Scientist: The target is an outer membrane lipoprotein BamD-like domain-containing protein from Bacteroidota, possibly a single domain of it: MCAQISLLNTIYLHRFLKFIFYPFLIFIFCHCSEYNKVLKGSDYNLKYEKAIEYYNNDKCYKSLPLLEELMSYFRMTNKGEDVYYYYAKNQYCMGDFYLAGYYFKRFVKNFPQSNRVEECAFSSAICLMMNSPDYYLDQTESYKAIDEFQLFMSKYPNSYLIDSCNNMVNNLRNRLELKSFEKGKLYFKMEKYRSATIALNTTILEFPNTKYKEEVLFLILKSNFLFASNSINSKKLVRFEESIKSYYTFVDSFKNSKFAKEAESFYLASLKELEKIKKPSNGI

The starting design is a 93-residue minibinder: DVSIEELIILLIIFIIIYIFGKDYLSPDERKQFKKQMRMFLEAAFDNDGELSERMYKQFRRQAKRMAKKALKNMKEKKDFKDIIIEDEDEEEE

Predicted starting complex, target first:
Amino acid sequence: MCAQISLLNTIYLHRFLKFIFYPFLIFIFCHCSEYNKVLKGSDYNLKYEKAIEYYNNDKCYKSLPLLEELMSYFRMTNKGEDVYYYYAKNQYCMGDFYLAGYYFKRFVKNFPQSNRVEECAFSSAICLMMNSPDYYLDQTESYKAIDEFQLFMSKYPNSYLIDSCNNMVNNLRNRLELKSFEKGKLYFKMEKYRSATIALNTTILEFPNTKYKEEVLFLILKSNFLFASNSINSKKLVRFEESIKSYYTFVDSFKNSKFAKEAESFYLASLKELEKIKKPSNGI
Amino acid sequence: DVSIEELIILLIIFIIIYIFGKDYLSPDERKQFKKQMRMFLEAAFDNDGELSERMYKQFRRQAKRMAKKALKNMKEKKDFKDIIIEDEDEEEE
Repeated sequence: MCAQISLLNTIYLHRFLKFIFYPFLIFIFCHCSEYNKVLKGSDYNLKYEKAIEYYNNDKCYKSLPLLEELMSYFRMTNKGEDVYYYYAKNQYCMGDFYLAGYYFKRFVKNFPQSNRVEECAFSSAICLMMNSPDYYLDQTESYKAIDEFQLFMSKYPNSYLIDSCNNMVNNLRNRLELKSFEKGKLYFKMEKYRSATIALNTTILEFPNTKYKEEVLFLILKSNFLFASNSINSKKLVRFEESIKSYYTFVDSFKNSKFAKEAESFYLASLKELEKIKKPSNGI
Repeated sequence: DVSIEELIILLIIFIIIYIFGKDYLSPDERKQFKKQMRMFLEAAFDNDGELSERMYKQFRRQAKRMAKKALKNMKEKKDFKDIIIEDEDEEEE
């Protein structure tokens, strides 16, 4: 009885699997993708219409193979500019800002009389910005992006995109300012006070209206004081005098600073050290 | 055209970059990476057509470029913290 029931269940299961498997197999063999028909076909006008349709519907991964083929096919035709434009836009949609920026820049070069040249020039600069690194890294790409936005504003001074360009340049400059400030703070935290004063003074020279100015001037003062304090006696006079100068620079700019009390303590201590150096001691 | 194994490998690469690389990418670079990963997932699970070899190569190139960027940024972040200008101090009294 158990062996007969097991055999019957095995035959029934085999028939059941055949019943399910054969319709599934037929479905697979009859499956035809509309996209694959367009992609593998030779109707290039349909490919063009579908490429733009897929792009507009945020299906840029479907548009990409179509546009790559159309770039060659329509190259010397009236559609050549349109295909080139959509190819660049499609790379941007895909998030490939290296390729998008390259093709936007080449569009401006290849089609300088196009009514799209202003958009493509702006988009090229945006791609450079999108590839620019965080503040603590090499900022070569950030300088290039600033230059491209400034070039855009020079070439298209009446563009409605001018405010966007200025905003992007300000954001990139704020990153450069942050790098300069954080480098000086890092030297201070590492107790490299000479390096800290050099870096923080460079911040003031490059960014005279920096939003970090209060803390920069205070850290310059604190760094100058600590540097002088750790110096050999032959150099203490000059270095404490520099600390005092940095105190006056600080208080002239920030009389009611949250750092005022600590800054004054460094000033008074510097004066005391100068008196020790200038007054001949009776055996000290 | 593209095997399931190739899709799984590329997905694992995107996940590795997301988990281990994100702290070395800028906010804009992370936004770019998330968009690339989303597009890859949409393409891999699209009902209307197969992921083409051309699409796969594009996604692989993007992932490789982003991984290289994260590694470069990790190295440069270390170098930024290690930059020291020698101080002139003498320790004599």

How does it sit?

Colleague: All structures and binding effects here are model predictions, not experimental findings. The binder's second and third helices cover the target's Y61, P65 and the stretch from C93 to Y98, while the loop between them pairs with target K62. Farther along, helix 3 meets target Y136 and L137, and the tail runs past target S195 to R239.

Scientist: How would you describe the impact of A43K with F80L on binding?

Colleague: Strongly negative, most likely. In the starting design, binder A43 in helix 2 lies against target Y61, and F80 in helix 3 nestles among target Y136, K179, K183 and L186. The variant cannot be placed reliably, so its contacts are unknown. Lysine may crowd the first site and leucine underfill the second, but neither substitution can be blamed alone. The starting design remains our reference, the best so far.

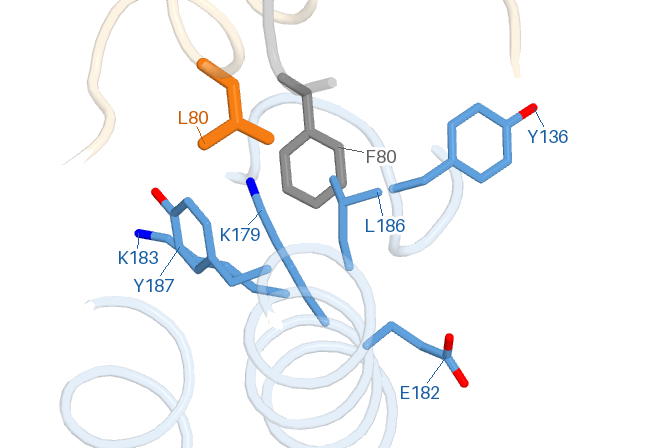
F80L is shown near target Y136, K179, K183 and L186, with the old side chain gray, the new one orange and target residues blue. Here and below, any dashes link polar atoms that lie close in one sampled model; a bond that most other predictions lack is treated as absent in the text.

Scientist: Would one anticipate the K69I variant to bind less well than the reference?

Colleague: Yes, weaker binding is predicted, so it is dropped. Binder K69 in helix 3 grazes target Y98 and N131, whereas isoleucine makes no lasting contact. Helix 2 also loses packing against target Y61, G95 and M130, though it gains some against M94. A long, flexible polar side chain may suit this edge better than a branched hydrophobic one.

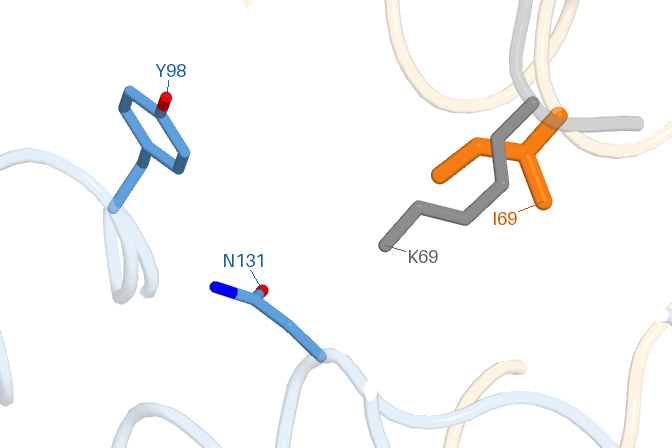
K69I is shown with target Y98 and N131.

Scientist: Is K57R better, worse or a tie?

Colleague: A predicted tie, so lysine stays. Neither side chain engages the target from this helix 3 position, and the charge is unchanged.

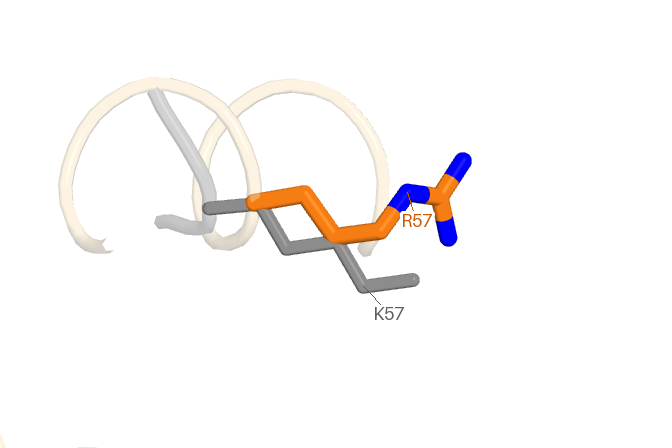
K57R is shown with no target residue close enough to draw.

Scientist: Would E29W be preferred for engaging the target?

Colleague: No, the reference is expected to bind better and is retained. Binder E29 in helix 2 skims target M130 through P133. Tryptophan hydrogen-bonds to the target's M130 backbone and leans on N131, but binder Q32, K35 and Q36 lose contacts with target G95 and C93. Accommodating the large ring may cost the rest of the helix more than it adds.

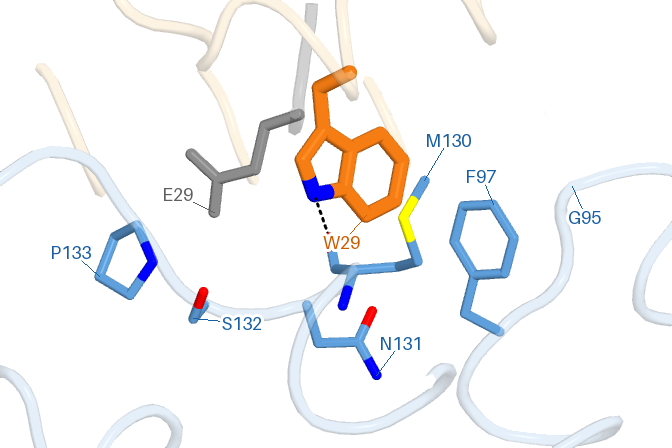
E29W is shown with target G95, F97 and M130 through P133.

Scientist: Tell me whether R61L affects binding.

Colleague: It seems to: predicted binding improves, and this becomes the reference. Binder R61 in helix 3 only brushes target L99, and leucine has no persistent contact. Nearby, binder M55 trades target Y35 for L64 and M94, while binder Q58 loses contacts with target L64 and D96. The benefit may be indirect, through how the helix settles.

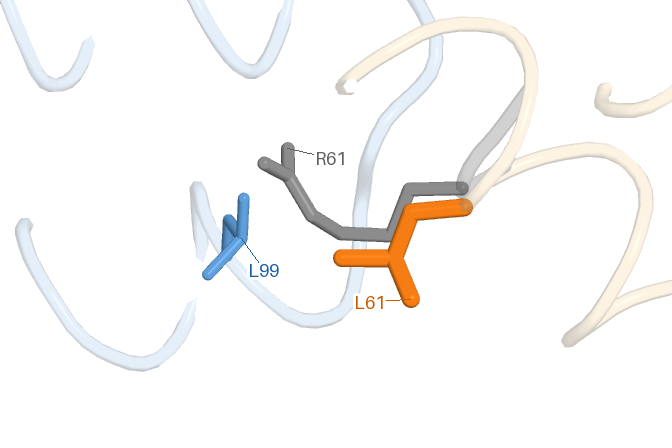
R61L is shown with target L99.

Scientist: What impact does D1M have?

Colleague: Negligible, the predictions suggest, so it is not kept. The binder's first residue has no stable hold on the target as either aspartate or methionine.

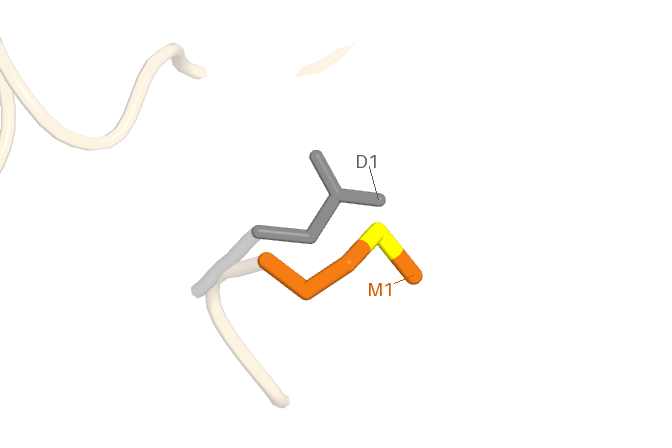
D1M is shown with no target residue within drawing range.

Scientist: Would one anticipate weaker binding from D89P?

Colleague: No, comparable binding is expected, and the reference stands. Binder D89 in the tail forms a salt bridge with target R239, which proline gives up. Neighbouring tail residues find new contacts with target Y187, K192 and S195, which may compensate.

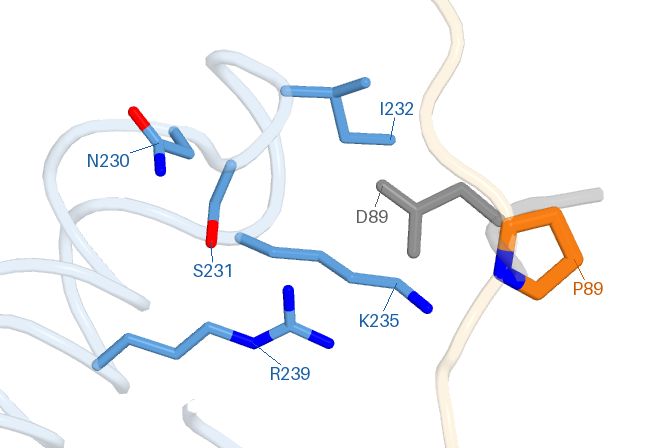
D89P is shown with target I232, K235 and R239.

Scientist: How would you tag I83V: better, worse or tie?

Colleague: Tie, as modelled, so isoleucine stays. Binder I83 in the tail rests against target Y187, which the shorter valine hardly reaches, and binder I85 lets go of target S195. These contacts appear to contribute little.

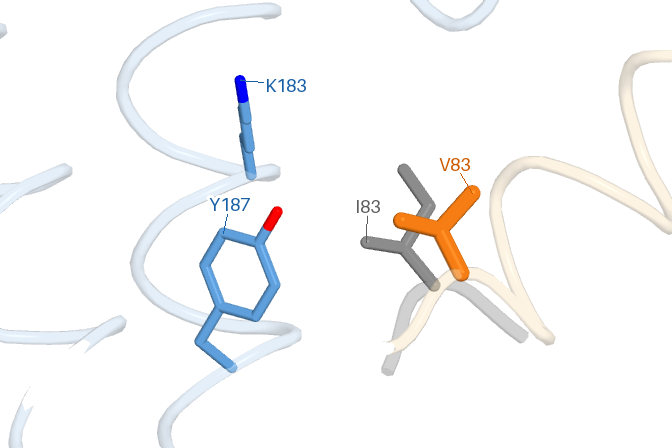
I83V is shown with target K183 and Y187.

Scientist: Would E90K be preferred over the reference?

Colleague: No; neither is predicted to bind better, so it is left out. Binder E90 has only a glancing contact with target K235, and lysine holds none. This tail position seems too loosely engaged for a charge reversal to matter.

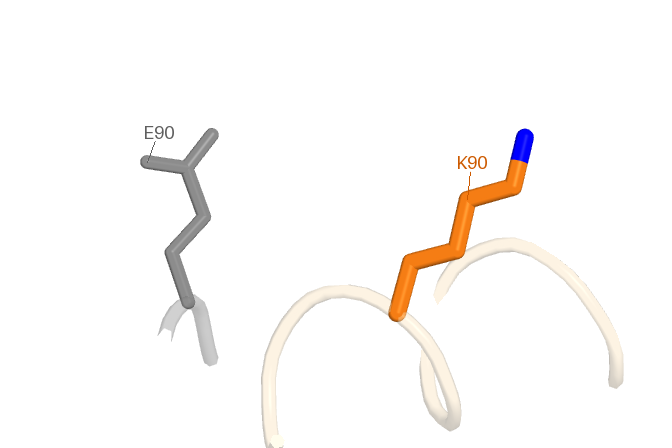
E90K is shown with the old binder laid onto the new pose and no target residue near enough to draw.

Scientist: Tell me whether M55W changes how the binder binds.

Colleague: It seems to: computed binding weakens greatly, so methionine stays. Binder M55 in helix 3 fits among target Y61, L64, P65 and M94. Tryptophan keeps only Y61, and the whole binder shifts. The rigid ring is probably too bulky for a hydrophobic patch that flexible methionine can mould itself to.

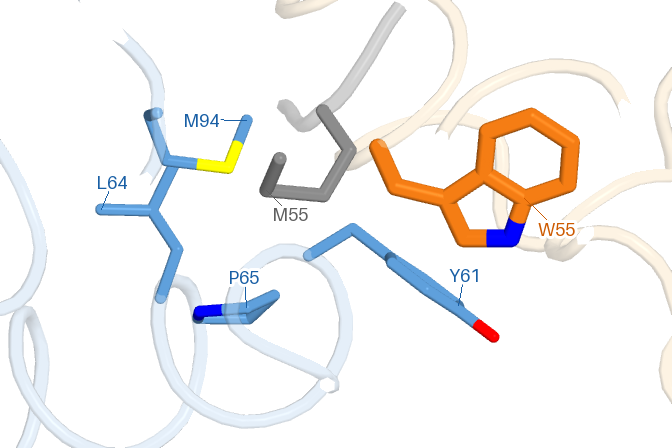
M55W is shown with target Y61, L64, P65 and M94.

Scientist: How would you describe the impact of M55Q with I83F?

Colleague: Very negative, by prediction, and neither is kept. Glutamine hydrogen-bonds to the target's Y61 backbone but gives up methionine's hydrophobic packing. In the tail, phenylalanine only grazes target K183 and Y187, where isoleucine sat against Y187. A polar amide in the hydrophobic patch is a plausible cause, but the pairing leaves that unproven.

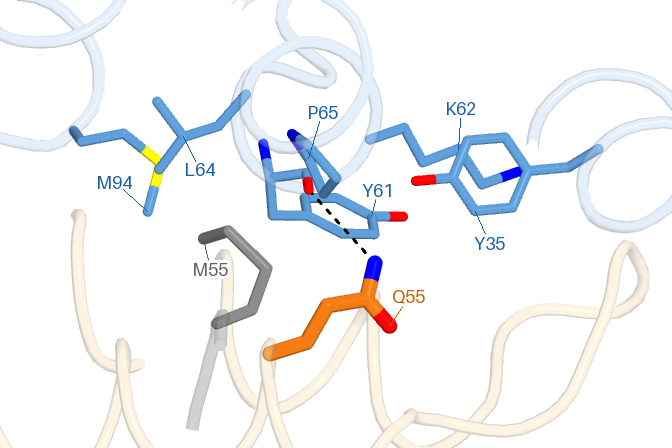
M55Q is shown with target Y35, Y61, K62, L64, P65 and M94.

Scientist: Would one anticipate K35M with M39R to bind less well?

Colleague: No; better binding is predicted, and both helix 2 substitutions join the reference. Binder K35 lies against target C93 and G95, while its methionine replacement covers G95 and F97. Binder M39 touches target C93 and M94. Arginine there lies along target C60 and M94, forms a salt bridge with D58, and hydrogen-bonds to the D58 and C93 backbones. Its long stem may preserve packing while its charged tip adds polar partners, although either substitution could supply the gain.

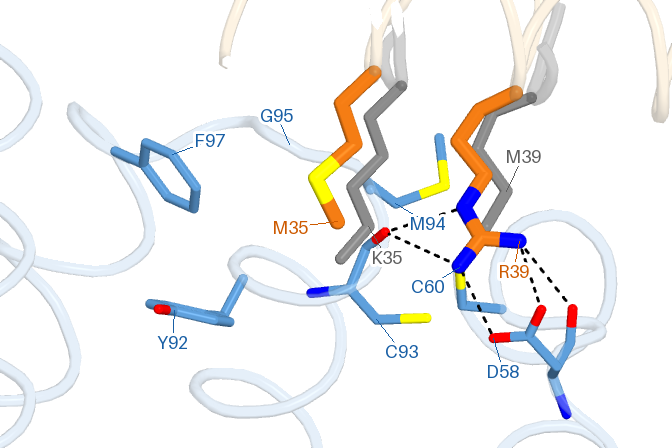
M39R and K35M are shown with target D58, C60, C93, M94, G95 and F97.

Scientist: Tag L7V as better, worse or a tie.

Colleague: Better, as computed, so it is carried forward. Neither leucine nor valine at this helix 1 position keeps contact with the target, though binder M55 gains packing against target Y35 and K62. The smaller side chain might adjust the binder's own fold, but the contacts don't establish why it helps.

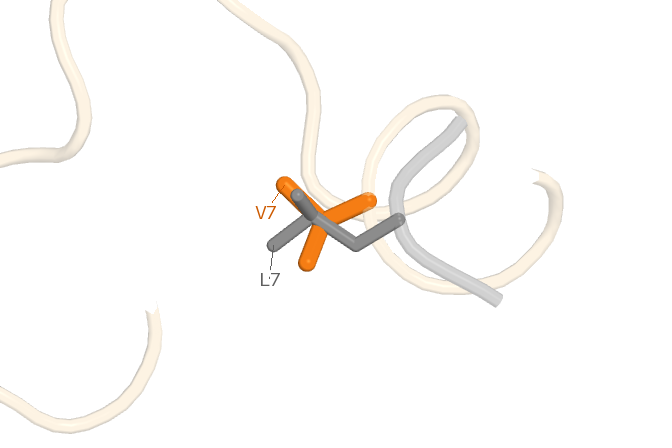
L7V is shown with no target residue close enough to include.

Scientist: Would S52E be preferred for engaging the target?

Colleague: No; modelled binding is about equal, so serine stays. Binder S52, in the loop before helix 3, just reaches target L39 and P65. Glutamate settles against both, but perhaps gains little because neither complements its charge.

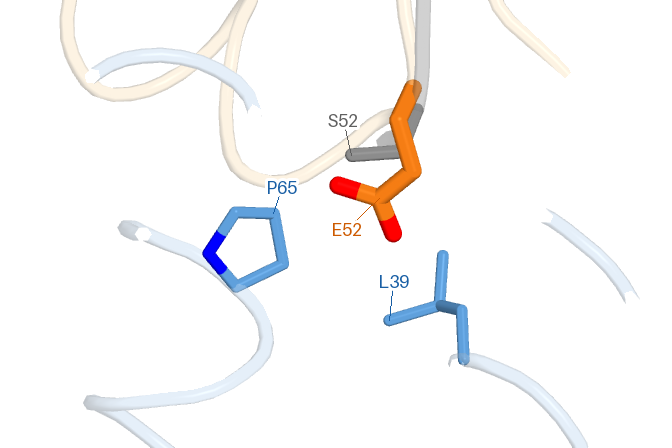
S52E is shown with target L39 and P65.

Scientist: Which design is best overall?

Colleague: The one carrying L7V, K35M, M39R and R61L, predicted to bind far better than the start, with a confidently modelled interface: DVSIEEVIILLIIFIIIYIFGKDYLSPDERKQFKMQMRRFLEAAFDNDGELSERMYKQFRLQAKRMAKKALKNMKEKKDFKDIIIEDEDEEEE

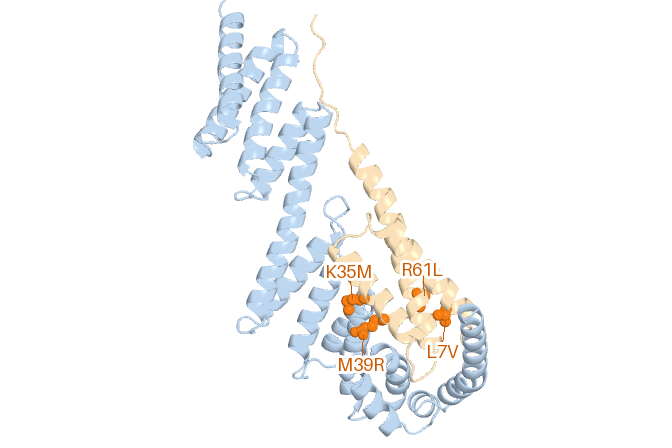
The final complex is shown with the target pale blue, the binder pale orange and the side chains that differ from the start as orange spheres.

Scientist: What does this target want from a binder?

Colleague: The predictions favor a flexible hydrophobic side chain at binder position 55, against target Y61 and P65. They also favor methionine at 35 beside target F97, together with arginine at 39 reaching target D58. Off the contact surface, they prefer binder V7 and L61.

In the final model, the binder's acidic D46 and D48 pair with target K62, and its R54 and R65 with target E68 and D96, though no variant tests them. The tail tolerates several single substitutions without benefit.

The predictions argue against tryptophan at binder position 55 or 29 and isoleucine at 69. Less certainly, since the evidence comes from paired substitutions, they favor keeping binder 43 small, 80 aromatic and 55 nonpolar.